# Substitutions in a minibinder against an OsmC family protein

A phenylalanine near the end of the target chain marks the site, which also takes in neighboring helices, a β-strand and a long loop. The target is a bacterial OsmC family protein, and the binder is a 64-residue miniprotein. All structures and outcomes described here are computed predictions, and none is an experimental measurement.

Target sequence: MSTSLRTYETHARTTPVFGRVLVSSRNHHIVVDGPVGNGCPGEALTPPEIFLGAVASCGAELISVIARDEKVPLGGVEVTVTGSVDRSRQPRTDVTLFNSVHVDITLSGTDGAKAAALVEGFKRR

Starting binder: HKAFVVSLQADPKTMEEIYEAFERMMEKAANGSGDEQAEAADYFENFPQEMLRMMPIVGEREVQ

Backbone model:
Amino acid sequence: MSTSLRTYETHARTTPVFGRVLVSSRNHHIVVDGPVGNGCPGEALTPPEIFLGAVASCGAELISVIARDEKVPLGGVEVTVTGSVDRSRQPRTDVTLFNSVHVDITLSGTDGAKAAALVEGFKRR
Amino acid sequence: HKAFVVSLQADPKTMEEIYEAFERMMEKAANGSGDEQAEAADYFENFPQEMLRMMPIVGEREVQ
């Protein structure tokens, strides 16, 4: 058994407003919501959007870290993640899953060769 | 200044491969050797990155 175990803990709790959920980890808090079509307020990101946000933020942060560590000039990174769900063509019958995911990584303050190299490096670890 | 866009895409076949990899790591976590369980733990801790690594680059373009 490793003595270097890291544990991540996150809490979610409902509120008196239907669909509005408070999520916390350590001393940080966000509000998560659902679509108006389900009777939710529609005033915060939904669970699938939070998941895609984890993908987007991971991409942006990792590329920035690689650029810093390798001293590659980089002015900024923007990541857009689009997930598509076709309920008639689900991979599994017991859960709704994304059918496809598209990611656009926009890199500024560097040249095209360095931009491509940063993305390739991120894919290699 | 110029900006450059690199696009990644997981079509339905790639999504199936991502889900299958996830399931294999679940099996290693549950039934694997100590080394396999450590591998699975690293995978789940870094799942957003693991997902991105499985997505092929499908385009590169310059934007003004």
């Amino acid at each position: 058994m490793s003595t270097s175990l890291r544990t991540y803990e996150t809490h979610a709790r409902t509120t008196p407003v239907f669909g509005r959920v408070l999520v916390s980890s350590r001393n940080h808090h966000i509000v998560v919501d659902g679509p108006v079509g389900n009777g939710c307020p529609g005033e915060a990101l939904t669970p699938p959007e939070i998941f895609l946000g984890a993908v987007a933020s991971c991409g942006a942060e990792l590329i920035s870290v690689i650029a810093r560590d390798e001293k590659v000039p980089l002015g900024g990174v923007e990541v857009t993640v689009t997930g598509s769900v076709d309920r008639s063509r689900q991979p599994r019958t017991d859960v709704t899953l994304f059918n496809s995911v598209h990611v656009d990584i926009t890199l500024s303050g560097t040249d095209g060769a360095k931009a491509a190299a940063l993305v390739e490096g991120f894919k290699r670890r | 200044h110029k900006a450059f866009v690199v696009s990644l895409q997981a079509d339905p076949k790639t999504m199936e491969e991502i889900y299958e990899a996830f399931e294999r790591m679940m099996e290693k976590a549950a039934n694997g050797s100590g080394d396999e369980q450590a591998e699975a733990a690293d995978y789940f801790e870094n799942f957003p990155q693991e997902m991105l690594r499985m997505m092929p680059i499908v385009g590169e373009r310059e934007v003004q």

In the starting model, the binder's first strand pairs with the target strand from V101 to L107. Its first helix meets the target loop around R92 and F98, and its second helix lies against target F51, V55 and that phenylalanine, F122. Each variant is made from and compared with the current lead, initially the starting binder.

## The second helix and its neighbors

P12E+L52Y replaces a proline that grazes target N99 and a leucine resting against target V55, V103 and F122. Predicted binding improves, and the variant becomes the current lead. Y52 keeps the leucine's contacts, reaches target G59 and hydrogen-bonds to the backbone of target V55, while E12 forms a salt bridge with target R89. Tyrosine plausibly suits a nonpolar pocket with a backbone group available to its hydroxyl, although the two substitutions are not tested separately.

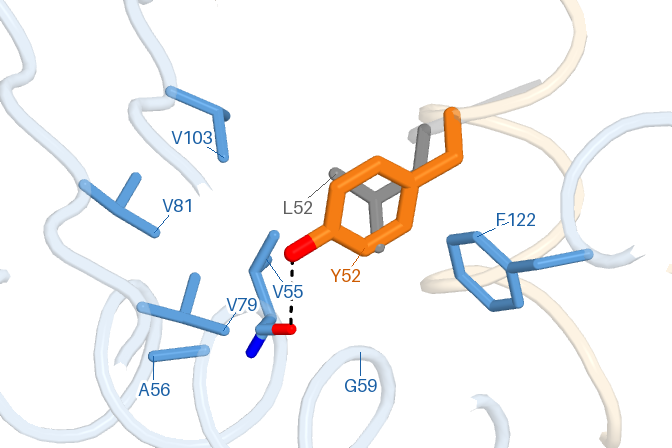
L52Y is shown with the old side chain in gray, the new one in orange and target residues, including V55, G59, V103 and F122, in blue. Dashes in these pictures mark polar contacts in a single prediction; the text goes by what most predictions agree on, which may be fewer bonds.

M15F+F47M+M55L exchanges three hydrophobic residues. On the target, they touch N99 to V101 (binder M15), F51 (binder F47), and V101, V103 and K123 (binder M55). The variant is a far weaker predicted hit than the current lead and is dropped. It cannot be placed reliably on the target, so its contacts are unknown. Side-chain shape may matter here as well as hydrophobicity.

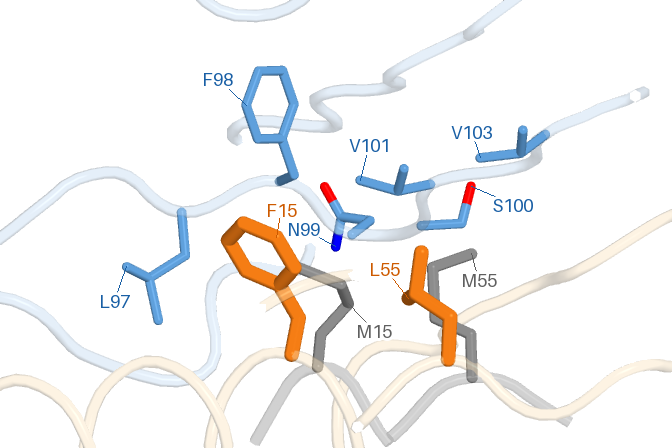
M15F+M55L is shown with target L97 to V101 and V103.

V5K+S7D+Y52E adds charges where V5 touches target D104 and T106, S7 hydrogen-bonds to target D104, and Y52 fills its pocket. Computed affinity falls sharply, and the current lead stays. K5 gains a salt bridge with target D104, but D7 puts a like charge beside that aspartate. E52 loses the backbone hydrogen bond and the contacts with target G59 and V103. Repulsion and a carboxylate in nonpolar surroundings probably outweigh the new ion pair.

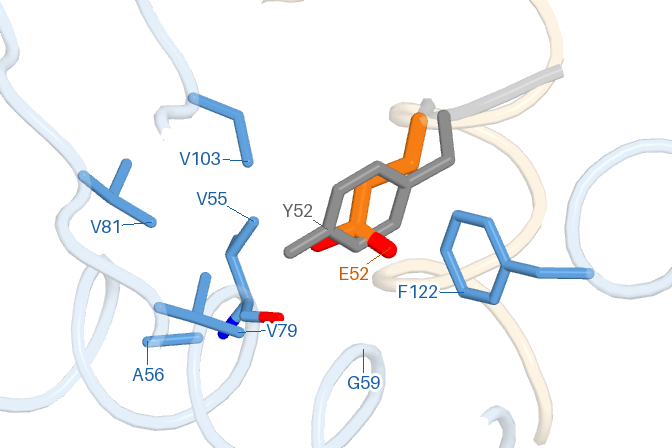
Y52E is shown among target V55, G59, V103 and F122.

S7F+L8H+R53W alters the serine bonded to target D104, a leucine lying against target V103, I105 and K123, and an arginine bonded to the backbone of target R125. The result is a large predicted loss in binding relative to the current lead, which is retained. No dependable arrangement of the complex emerges, so contacts cannot explain the loss, though a polar histidine may fit the leucine's site poorly.

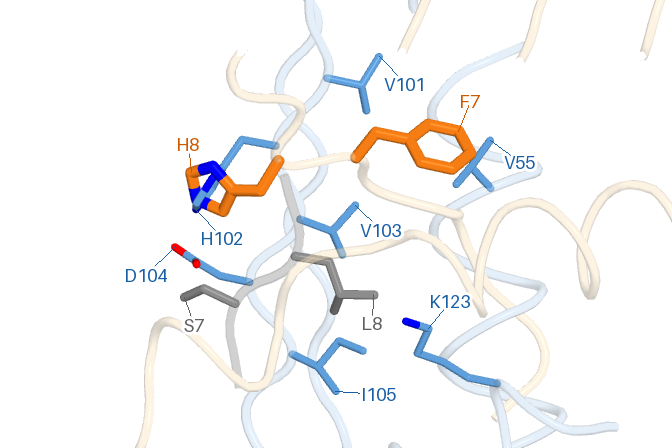
S7F+L8H is laid onto the earlier design's pose, beside target H102 to I105 and K123.

In E23K+Q49L+R53Y, the original glutamate lightly touches target R92. Binder Q49 contacts target L62 and hydrogen-bonds to the backbones of target F122 and R125, the latter also a partner of binder R53. Predicted binding deteriorates greatly, and the variant is discarded. Its placement is uncertain. Possible causes are the removal of side chains that bond to the target backbone and the arrival of a positive charge near target R92.

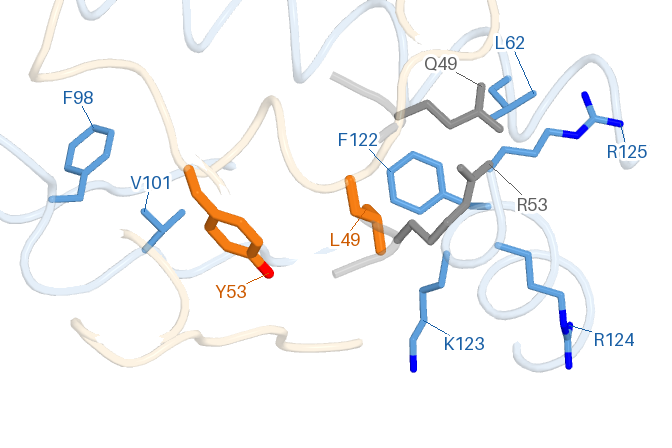
Q49L+R53Y is shown with target L62 and F122 to R125.

## The paired strand and flanking contacts

F4Y+E12T+M15N changes a phenylalanine lying on target T110 to G112, the glutamate paired with target R89, and the methionine against target N99 to V101. Modelled affinity falls steeply, leaving the current lead in place. Y4 keeps its strand pairing, T12 loses the salt bridge while gaining hydrogen bonds to the backbone of target N99, and N15 shifts to target F98. Loss of the methionine's nonpolar packing is one plausible contributor.

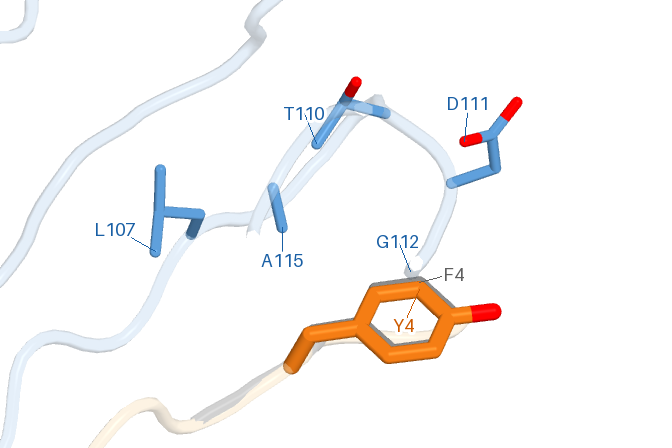
F4Y is shown beside target L107, T110, D111 and G112.

F47T+I57P replaces the ring that meets target F51 and an isoleucine resting on target E120 and K123. Predicted binding shows a loss relative to the current lead, and neither substitution is kept. T47 makes no lasting contact, P57 only brushes target K123, and binder L8 also loses packing. Both new side chains seem too short to cover the surfaces that their predecessors reach.

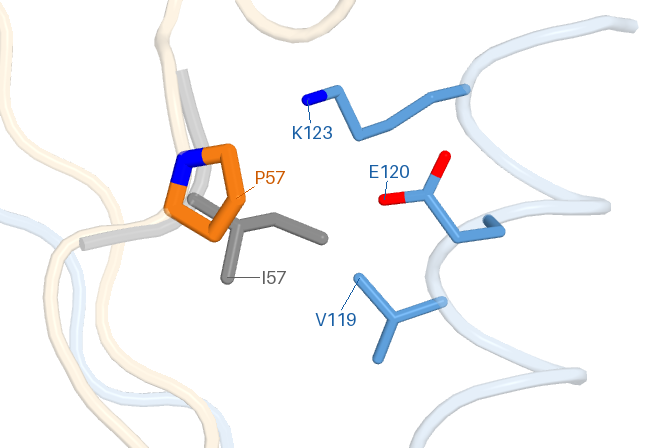
I57P is shown with target V119, E120 and K123.

V5I+E45R enlarges the valine over target D104 and T106 and reverses the charge of a glutamate that pairs with target R6 and hydrogen-bonds to target Y8. Predicted binding remains comparable, and the current lead is unchanged. I5 keeps the valine's contacts, whereas R45 merely skims target Y8. The glutamate's polar contacts therefore appear dispensable, unless the isoleucine compensates for them.

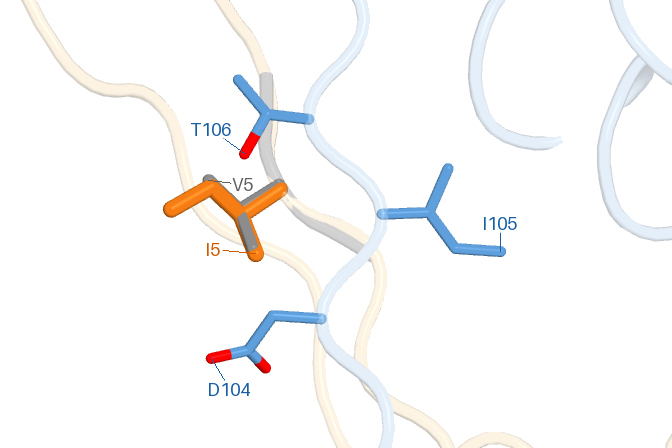
V5I is shown against target D104, I105 and T106.

## The helices at the target's loop and chain end

Q9K+E16L+Q49H replaces a glutamine bonded to target H102, a glutamate with no persistent contact, and the glutamine beside target L62, F122 and R125. The variant is a stronger predicted hit and becomes the current lead. L16 lies against target R92, and H49 adds packing against target F122 while still bonding to its backbone. K9 loses the hydrogen bond to target H102. Added packing from either helix may account for the gain, since even an arginine offers a nonpolar stem for leucine to rest on.

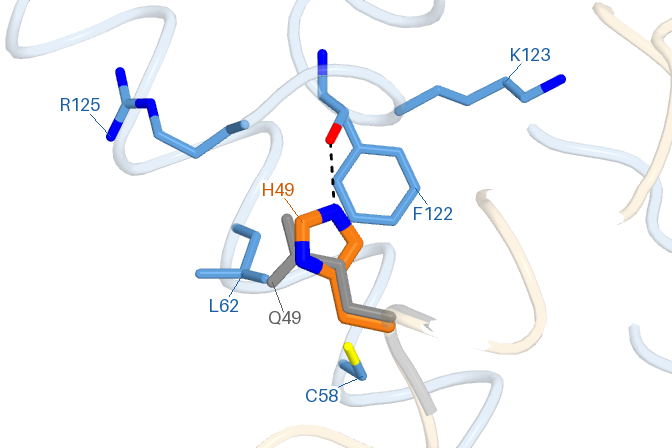
Q49H is shown among target C58, L62, F122 and R125.

E20Y+Q37R+Y52E changes a glutamate at the fringe of target R92, a glutamine without a steady partner, and the tyrosine among target V55, G59, V103 and F122. Expected affinity falls by a wide margin, and the variant is set aside. Y20 and R37 add no firm contacts, while E52 again gives up target G59, V103 and the hydrogen bond to V55. This substitution now accompanies large losses in two different combinations, suggesting that the pocket disfavors a short, charged side chain.

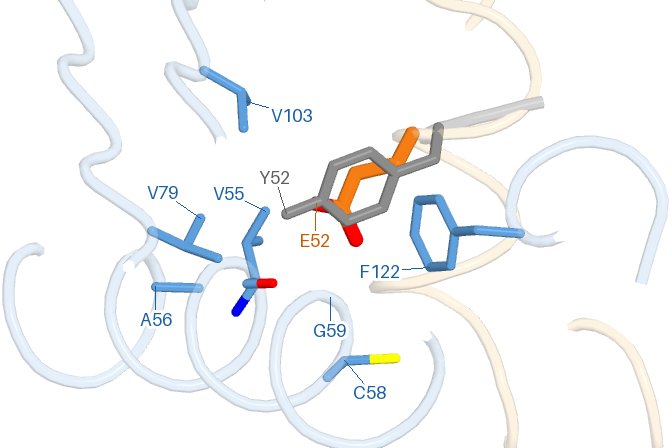
Y52E is shown with target V55, C58, G59, V103 and F122.

## The strand edge and surrounding positions

F4L+Q37L+E45K replaces the ring on target D111, G112 and A115, the unengaged Q37, and the glutamate that meets target R6 and Y8. The computed result is a loss of binding relative to the current lead, which stands. L4 stays paired with target L107 but trades target D111 for A116. L37 remains unengaged, and K45 touches target Y8 without the polar bonds. Because charge reversal is tolerated in V5I+E45R, removal of the aromatic ring is the likelier cause.

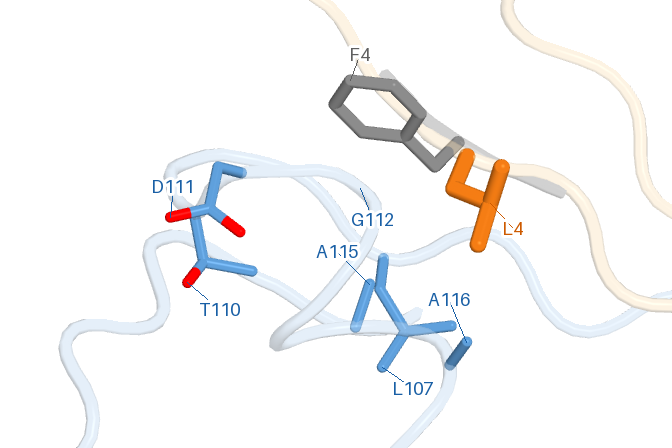
F4L is shown near target L107, D111, G112, A115 and A116.

V5W+M15W+G34V adds bulk at the valine on target D104 and T106, the methionine on target F98, S100 and V101, and a glycine with no stable contact. Predicted binding deteriorates, and nothing is carried forward. W15 reaches target F51 and L97 but leaves S100, W5 loses target T106, and V34 gains no partner. The contacts give no clear explanation, although the large rings may disturb the fit.

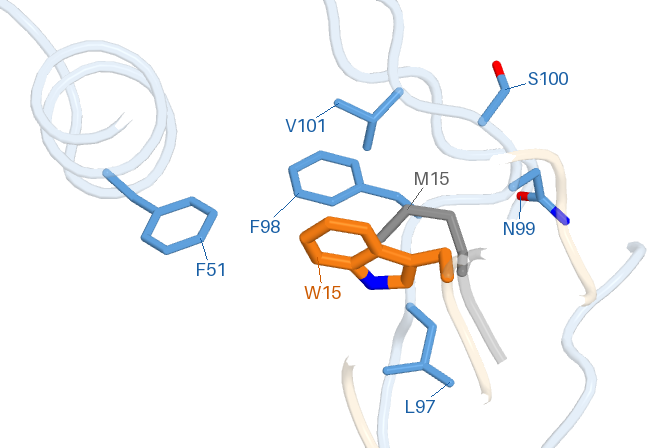
M15W is shown among target F51, L97, F98 and V101.

E12A+G34D changes the same glycine along with E12, which in the current lead hydrogen-bonds to target N99 through both backbone and side chain. The variant is predicted to be a comparable hit and is not adopted. A12 retains the backbone bond, and D34 makes no steady contact. The glutamate side chain seems to contribute little in this setting.

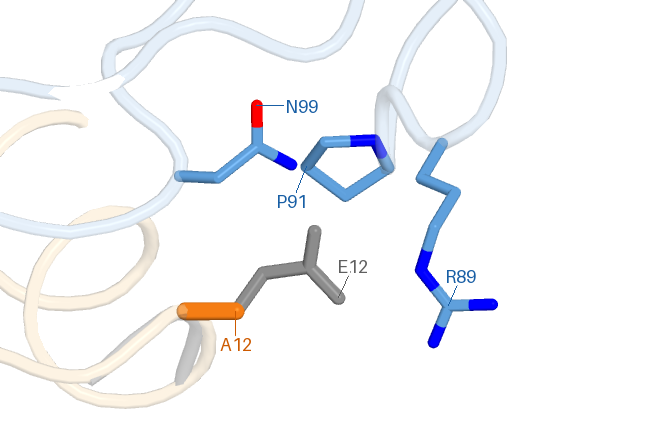
E12A is shown with target R89, P91 and N99.

A3I+S7W+E45Y replaces an alanine against target S108, the serine bonded to target D104, and the glutamate at target R6 and Y8. Computed affinity falls substantially, so the current lead remains. I3 makes only glancing contacts, W7 and Y45 touch their partners without polar bonds, and binder V5 loses its hold on target D104 and T106. A bulky ring in place of serine may crowd this face of the paired strands.

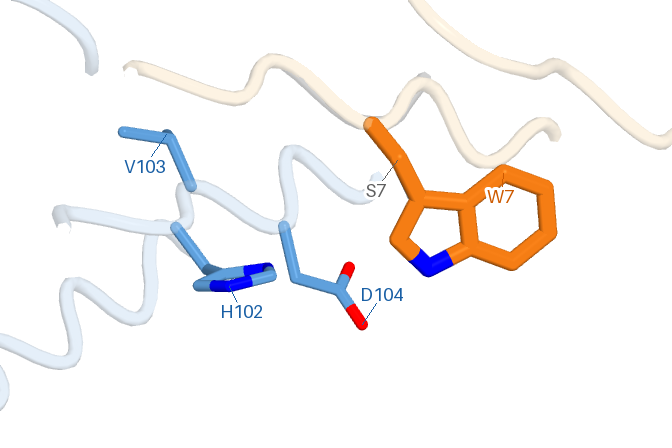
S7W is shown beside target H102, V103 and D104.

V5L+A10W+Y52L alters the valine over target D104 and T106, an alanine whose backbone pairs with target V101, and the pocket tyrosine bonded to target V55. The outcome is a large loss in predicted binding, and the variant is rejected. The model finds no trustworthy bound position. Since the starting binder docks with leucine at position 52, that reversion alone seems insufficient, and crowding by W10 is a reasonable suspect.

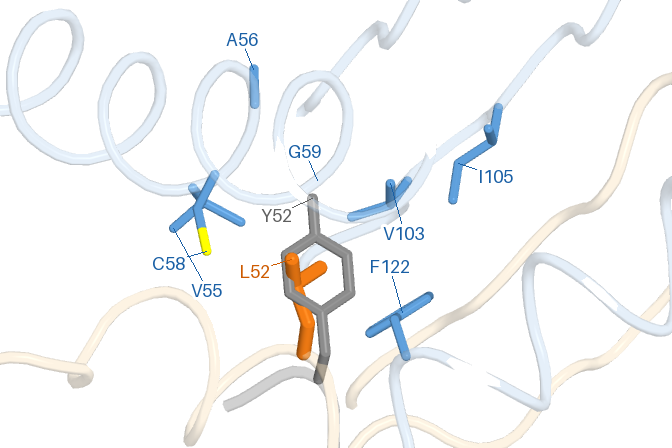
Y52L is shown among target V55, G59, V103 and F122.

L8R+F47L replaces the leucine against target V103, I105 and K123 and the phenylalanine against target F51. Modelled binding deteriorates severely, and the current lead is kept. R8 preserves strand pairing and reaches target F122 and the backbone of V119, but gives up the leucine's packing. L47 has no lasting contact. Placing a charge among nonpolar residues and losing the aromatic contact could both be costly.

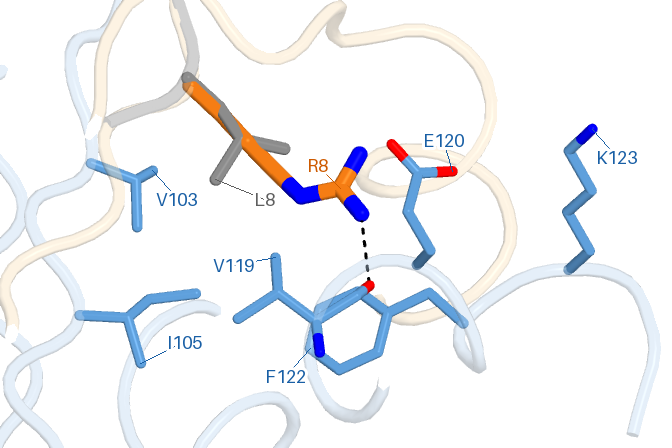
L8R is shown with target V103, I105, V119, F122 and K123.

## The binder's N-terminus and first helix

H1G+K2L+Y19F changes a histidine with no regular contact, a lysine that brushes target S108 and G109, and a tyrosine lying on target R92, V95 and L97. The variant is a stronger predicted hit and takes over as the current lead. Its contacts are essentially unchanged and do not explain the gain. Phenylalanine may suit this partly nonpolar patch because it has no hydroxyl to desolvate, but the terminal substitutions could also contribute.

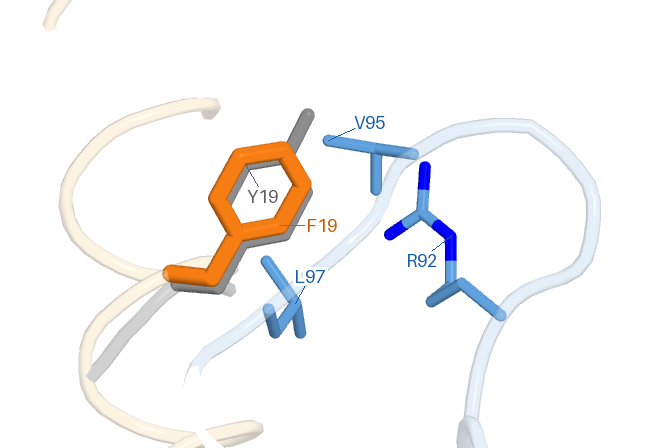
Y19F is shown against target R92, V95 and L97.

A10H+E12V replaces the alanine paired with target V101 and the glutamate bonded to target N99. Predicted affinity falls sharply, and the current lead stays. Both backbone pairings survive, while V12 loses the side-chain hydrogen bond and touches target P91. That bond appears expendable in E12A+G34D, so other causes are more likely. H10 may be too bulky, as suspected for W10, or a β-branched residue may suit the start of the helix poorly, which would also fit the variant containing E12T.

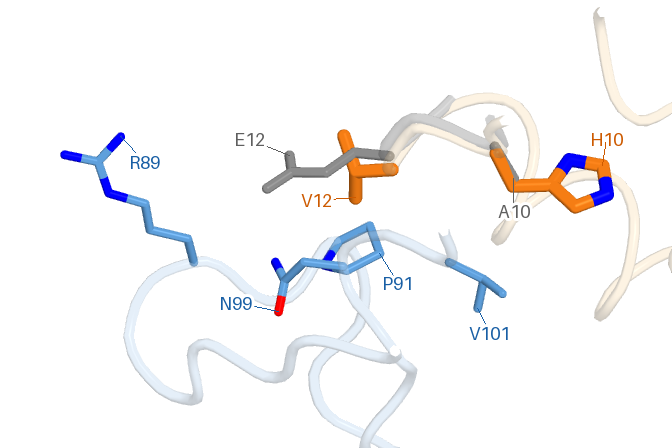
A10H+E12V is shown with target R89, P91, N99 and V101.

## The whole interface

The best design overall carries H1G+K2L+Q9K+P12E+E16L+Y19F+Q49H+L52Y. It is predicted to bind far better than the starting binder, and its interface is modelled with confidence.

Final binder: GLAFVVSLKADEKTMLEIFEAFERMMEKAANGSGDEQAEAADYFENFPHEMYRMMPIVGEREVQ

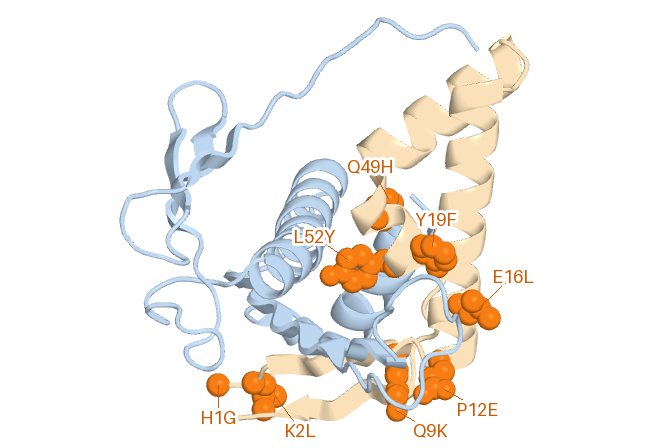
The final complex is shown with the target in pale blue, the binder in pale orange and the side chains that differ from the start as orange spheres.

The predictions favor a binder strand whose positions 4, 6, 8 and 10 pair with target L107, I105, V103 and V101. Side-chain preferences are inferences, because every variant combines substitutions. Along the strand, they point to phenylalanine at 4, a small hydrogen-bonding residue at 7 opposite target D104, leucine at 8 and alanine at 10. In the first helix, methionine at 15, leucine at 16 and phenylalanine at 19 cover the target's loop.

In the second helix, the predictions favor tyrosine at 52, reaching between target V55 and F122, with histidine at 49 against target F122 and phenylalanine at 47 against target F51. Isoleucine at 57 extends the packing to target E120 and K123. The polar side-chain contacts of binder positions 12 and 45 appear less important. The changes to avoid are charge at binder positions 8 and 52, an acid beside target D104, bulky rings at binder positions 7, 10 and 15, and smaller side chains at 4, 47 and 57.